The surface this nanobody covers is a patch of helices and adjoining loops on methylated-DNA--[protein]-cysteine S-methyltransferase from Acholeplasmataceae. Every structure and outcome here is a model's prediction, untested by experiment.

Target sequence: MLYYDLYTYKSWQFLILASDFGLRSIDLYDNQDLSSYMKLDIKTRVFKDALNDYFKGIPFPSDLKLDLLGTDFQKKVWQALLTIPFGKTRSYKDIAQAIGSPKAYQAVGNAVGKNPILVCVPCHRIITADGHLGGFSSDIQLKIELLNLEGSSFI

Starting nanobody: QVQLVETGGGLVQAGGSLRLSCATSGFIKGANAMGWYRQAPGKERELVASIFLSGLIAYADSVKGRFTISRDNAKNTISLEMNSLKPDDTAVYYCNIKTGGYRGYDNWGQGTQVTVSS

Predicted structure:
Amino acid sequence: MLYYDLYTYKSWQFLILASDFGLRSIDLYDNQDLSSYMKLDIKTRVFKDALNDYFKGIPFPSDLKLDLLGTDFQKKVWQALLTIPFGKTRSYKDIAQAIGSPKAYQAVGNAVGKNPILVCVPCHRIITADGHLGGFSSDIQLKIELLNLEGSSFI
Amino acid sequence: QVQLVETGGGLVQAGGSLRLSCATSGFIKGANAMGWYRQAPGKERELVASIFLSGLIAYADSVKGRFTISRDNAKNTISLEMNSLKPDDTAVYYCNIKTGGYRGYDNWGQGTQVTVSS
Repeated sequence: MLYYDLYTYKSWQFLILASDFGLRSIDLYDNQDLSSYMKLDIKTRVFKDALNDYFKGIPFPSDLKLDLLGTDFQKKVWQALLTIPFGKTRSYKDIAQAIGSPKAYQAVGNAVGKNPILVCVPCHRIITADGHLGGFSSDIQLKIELLNLEGSSFI
Repeated sequence: QVQLVETGGGLVQAGGSLRLSCATSGFIKGANAMGWYRQAPGKERELVASIFLSGLIAYADSVKGRFTISRDNAKNTISLEMNSLKPDDTAVYYCNIKTGGYRGYDNWGQGTQVTVSS
């Protein structure tokens, strides 16, 4: 069973999905069908509050339970993303090195793009080695907003 | 502020074994990642092995099957068992902990030399 809630920040709406095991997804809401999900505040409140606190400049708690579903490689990439501190950035090369596959740049980029938990798993903290914003296939304005909120430097 | 002290390095013949240990000044439970990196002369620092917060372990391809990382939360230690050592394993080995929370930073030890003679 998946539980849902919606969270609005400026012009962005986020769909929060939680399982009984933890936070499953945060994605941009664009009127997806929610009929298979349950609205039950006690199942989603801790995650909605964490997201709200994040937009106030408070990092996500490190002990927040995440329910990451993916391949072993994808999970390694997402776990490496979670090691990037609030207000800091890394490159795809840094992530490839952190998972022991230093030449796997394209595969790392693919896994970063498949991040199931926007904001919390901080794919927005990936920029190019020379400091350029790079790609953010979902919403480049959201990436800029998150980096500015965190006080990160980029070109 | 976490201090890290590596021990167990030294000179060993090819095919031999070493066990590295890293004592930490703080609790390692809840760290976002912890592990071992190495740097050979003239090369960039590279991952050897890492334990992520979830318990997922990553190894460098070059050490898979030969090295084993473990942690002891009660003793606040991180260990690397290195078997079937090769001359290419010669490097300074560094313990690393990536802390979470408001000030999540990389924490590095001073390093311990491992030299594998042929």

Numbering runs sequentially along each chain, without an antibody numbering scheme. Each variant is compared with the parent sequence, meaning the best design so far.

## Variant 1

Where does p.Phe52Leu with p.Tyr102Glu land relative to the parent sequence?

Result: Far below it, by prediction. In the parent, CDR2's Phe52 lies against target Gln79, Ala80 and Thr83, while CDR3's Tyr102 meets target Pro59. With both rings gone, the binder cannot be placed reliably, and either swap could be responsible.

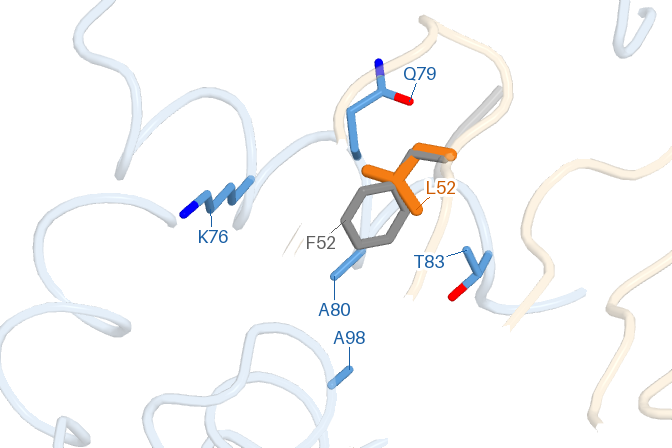
Swap p.Phe52Leu on the parent's pose near target Gln79, Ala80 and Thr83, with the old side chain gray, the new orange and target residues blue. These views use one predicted model apiece and draw its polar contacts as dashes; some don't hold up in repeat predictions, and the text doesn't count them.

## Variant 2

Should p.Ile57Val with p.Tyr102Phe bind better or worse?

Result: Much worse; predicted binding drops. Binder Ile57 only grazes target Lys76, and Tyr102, against target Pro59, loses just its hydroxyl. These contacts do not explain why such small changes leave no dependable pose.

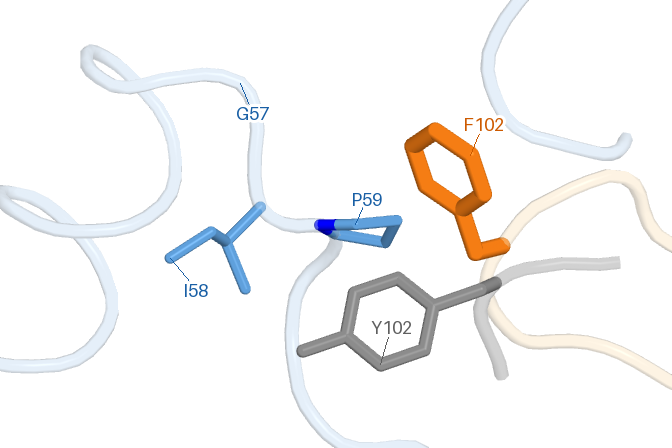
Swap p.Tyr102Phe beside target Gly57, Ile58 and Pro59.

## Variant 3

Which way does computed affinity move with p.Leu56Asn and p.Lys98Thr?

Result: Sharply downward. Binder Leu56 rests on target Lys75 and Lys76, and binder Lys98 on target Thr83. The variant's placement is uncertain. Polar asparagine may suit the lysines' hydrocarbon stems poorly, or threonine may be too short at 98.

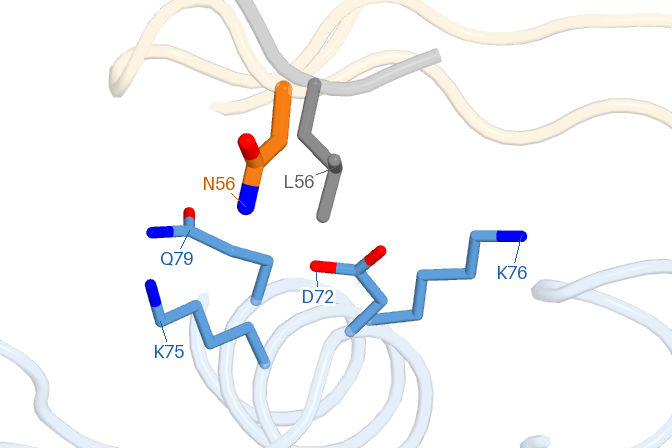
Swap p.Leu56Asn near target Lys75 and Lys76.

## Variant 4

Gain, loss or no change from p.Gly100Leu?

Result: A large predicted loss. Gly100 in CDR3 has no consistent target contact, and with leucine the binder finds no convincing pose. The side chain may be too bulky for this spot.

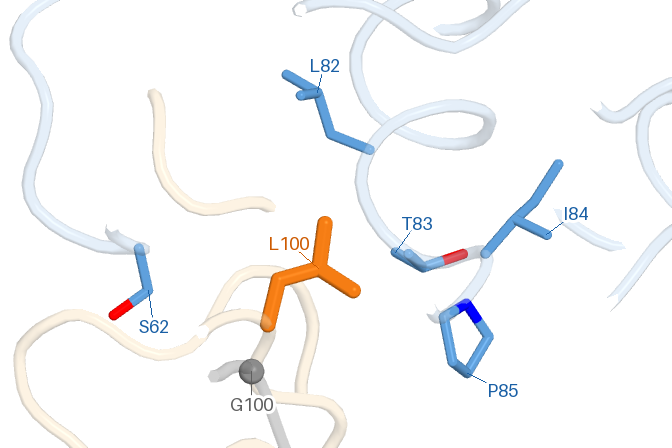
Swap p.Gly100Leu near target Thr83, Ile84 and Pro85.

## Variant 5

Briefly, what does p.Gly100Ala do to binding?

Result: Improves it, in the model. Where glycine had no steady partner, Ala100 touches target Thr83 and forms a backbone-to-backbone hydrogen bond with target Phe86. A methyl group seems to fit where leucine does not. This becomes the parent sequence.

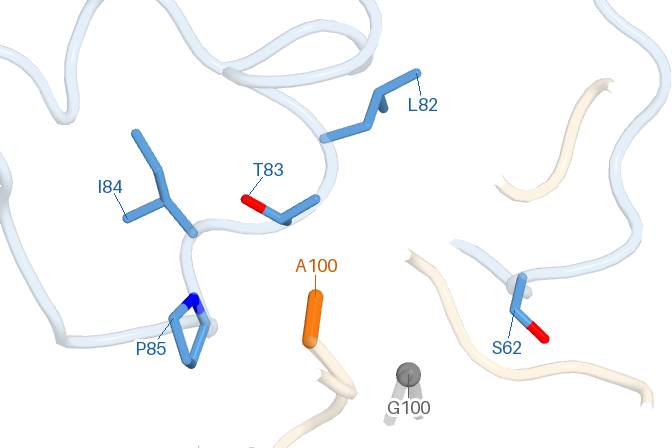
Swap p.Gly100Ala near target Thr83, Ile84 and Pro85.

## Variant 6

Where does p.Lys98Ile with p.Gly104Phe stand against the parent sequence?

Result: Above it, as modelled. Ile98 keeps the contact with target Thr83, and Phe104 lies against target Pro85, which glycine hardly reached. Aromatic rings pair well with proline, though neither swap is tested alone.

Elsewhere, binder Tyr102 picks up target Pro61, while binder Phe52 leaves Thr83. Framework Glu44 loses its salt bridge to target Lys93 and its hydrogen bond to target Gln97. Both swaps carry forward.

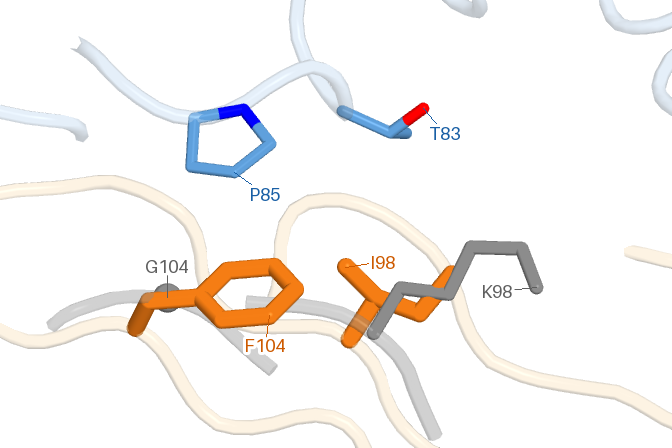
Swaps p.Lys98Ile and p.Gly104Phe with target Thr83 and Pro85.

## Variant 7

Is binding expected to be better or worse with p.Phe52Val and p.Ile57Arg?

Result: Far worse. No trustworthy pose emerges. Valine removes the ring covering target Gln79 and Ala80, while arginine brings positive charge to a position that brushes target Lys76. Either could hurt.

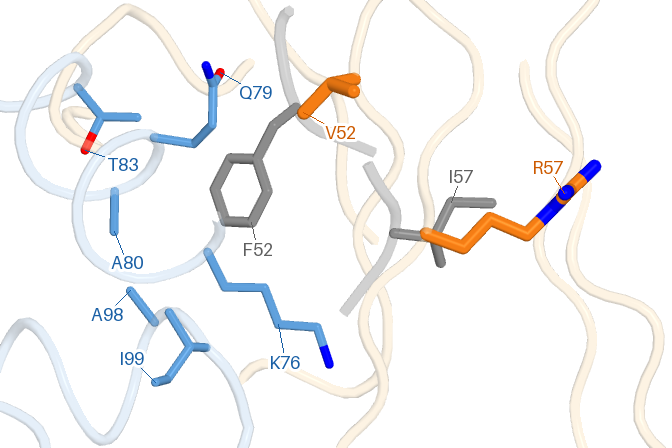
Swaps p.Phe52Val and p.Ile57Arg on the parent's pose, near target Lys76, Gln79 and Ala80.

## Variant 8

Which direction does predicted affinity take with p.Tyr102Ala?

Result: Neither; it stays about level. Binder Tyr102 leans on target Ile58 and Pro61, whereas alanine merely skims target Pro59. The ring's contacts therefore appear dispensable. The parent sequence is kept.

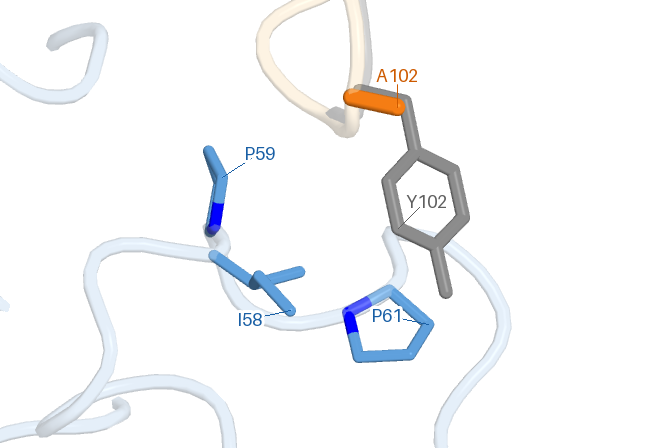
Swap p.Tyr102Ala beside target Ile58, Pro59 and Pro61.

## Variant 9

Does p.Tyr102Asp bring gain, loss or no change?

Result: A steep computed loss. The same ring leaves target Ile58 and Pro61, but now the binder has no reliable placement. Since alanine is tolerated, the likely trouble is aspartate itself, perhaps its charge beside these nonpolar residues.

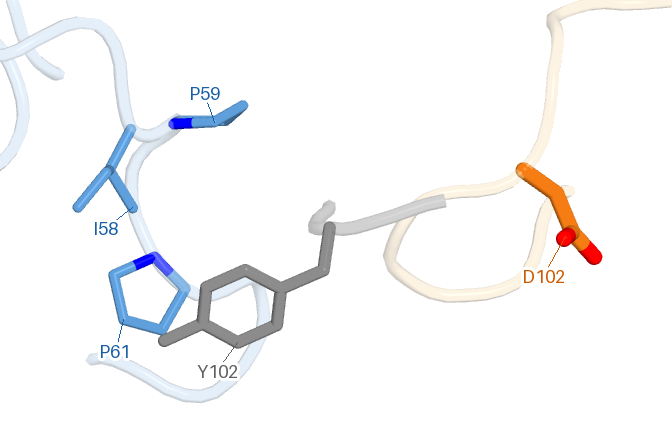
Swap p.Tyr102Asp on the parent's pose, beside target Ile58, Pro59 and Pro61.

## Variant 10

In short, how do p.Leu53Tyr and p.Ile98Leu affect modelled binding?

Result: They impair it severely. Binder Leu53 sits at the fringe of target Ser62 and Gln79, and Ile98 contacts target Thr83. The variant has no settled pose. Tyrosine might crowd the interface, or leucine's different branching might fit Thr83 poorly.

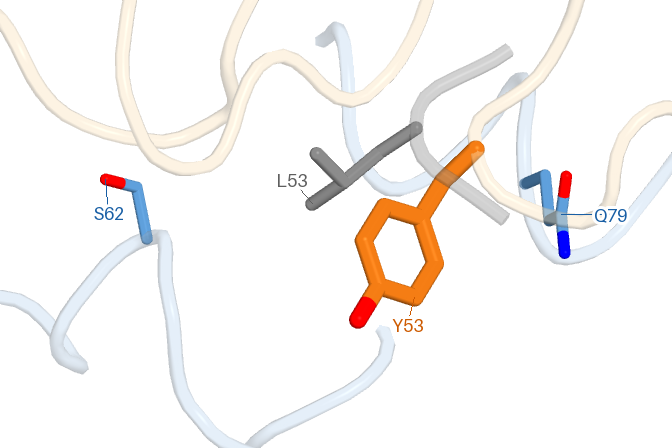
Swap p.Leu53Tyr near target Ser62 and Gln79.

## Variant 11

Where does p.Ala100Val with p.Tyr102His land relative to the parent sequence?

Result: Above it, by prediction. Val100 keeps alanine's contact with target Thr83 and adds target Pro85. His102 gives up target Ile58 and Pro61 without finding a lasting partner. Valine's extra reach is a plausible explanation, but the two effects are not separated. Both swaps carry forward.

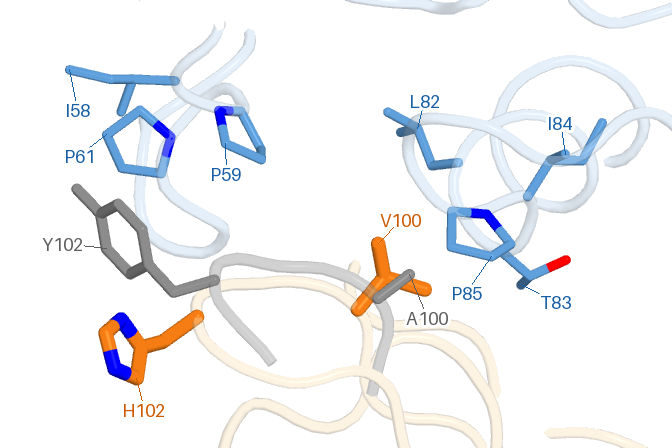
Swaps p.Ala100Val and p.Tyr102His with target Ile58, Pro61, Thr83 and Pro85.

## Variant 12

Would a p.Ala58Ile variant bind better or worse?

Result: Much worse, the model predicts. Binder Ala58 sits against target Ile99, and isoleucine leaves the pose unresolved. There is probably room here only for a small side chain.

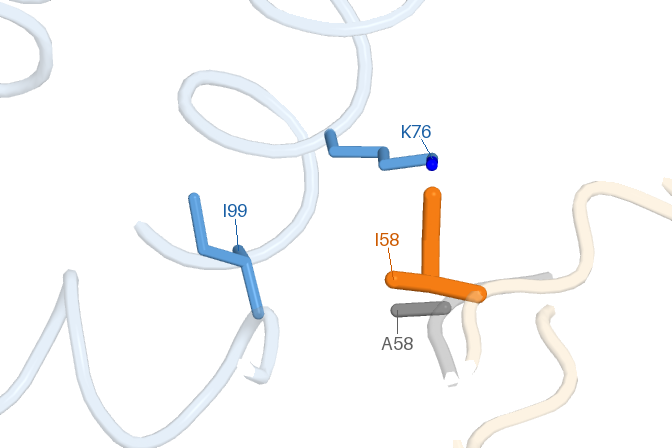
Swap p.Ala58Ile on the parent's pose, near target Lys76 and Ile99.

## Variant 13

Which way does expected affinity move with p.Ser54Asn?

Result: Downward. Binder Ser54 touches target Gln79 and hydrogen-bonds to it through the backbone. Asparagine keeps the contact but loses the bond, perhaps because its larger side chain shifts the CDR2 turn.

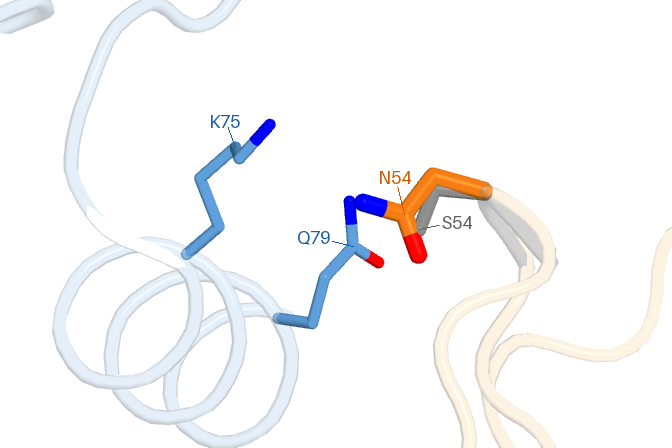
Swap p.Ser54Asn beside target Lys75 and Gln79.

## Variant 14

Gain, loss or no change from p.Phe52Tyr with p.Gly101Asn?

Result: A large modelled loss. The binder's position becomes uncertain. Tyrosine adds a hydroxyl to the ring lying on target Gln79 and Ala80, where it may lack room or a partner. Alternatively, Gly101, which scarcely meets target Ser62, may supply flexibility that CDR3 needs.

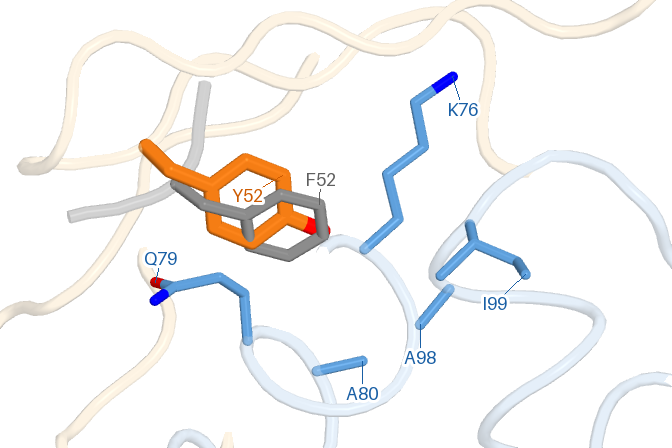
Swap p.Phe52Tyr on the parent's pose, near target Gln79, Ala80 and Ala98.

## Variant 15

Briefly, what do p.Phe52Tyr and p.Ala58Thr do to predicted binding?

Result: They impair it greatly. Both add size and polarity, at the binder's contacts with target Gln79 and Ala80 and with target Ile99, and no credible pose remains. Tyrosine's presence in both this loss and the previous one casts suspicion on it without isolating it.

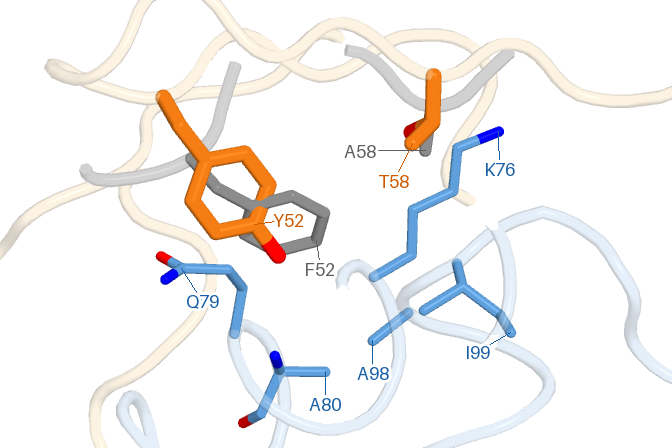
Swaps p.Phe52Tyr and p.Ala58Thr on the parent's pose, near target Gln79, Ala80 and Ile99.

## What does this target want from a binder?

The best design is variant 11, predicted to be far better than the start. It carries p.Lys98Ile, p.Gly100Val, p.Tyr102His and p.Gly104Phe, all in CDR3, and its interface is modelled with confidence.

Final sequence: QVQLVETGGGLVQAGGSLRLSCATSGFIKGANAMGWYRQAPGKERELVASIFLSGLIAYADSVKGRFTISRDNAKNTISLEMNSLKPDDTAVYYCNIITVGHRFYDNWGQGTQVTVSS

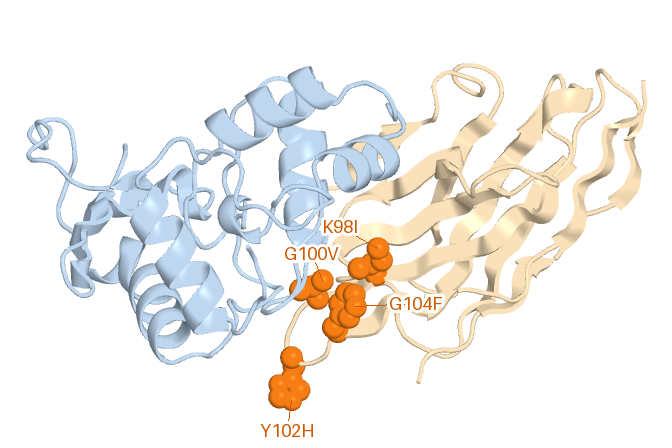
The final complex, with the target pale blue, the binder pale orange and side chains differing from the start as orange spheres.

The predictions favor nonpolar CDR3 side chains over target Thr83 and Pro85: isoleucine at 98, phenylalanine at 104 and a compact residue, alanine or valine, at 100.

They also favor leaving CDR2 intact, with Phe52 on target Gln79 and Ala80, Ser54 bonded to Gln79, Leu56 on target Lys75 and small Ala58 against target Ile99. Every variant altering Phe52 fares much worse, though always with a second swap. Binder Asn32, hydrogen-bonded to the backbone of target Leu82, and framework Leu47, on target Ile99 and Gly100, complete the interface but are never varied.

Binder position 102 appears to need no steady contact. The single swaps that the predictions warn against are aspartate there, leucine at 100, isoleucine at 58 and, less severely, asparagine at 54.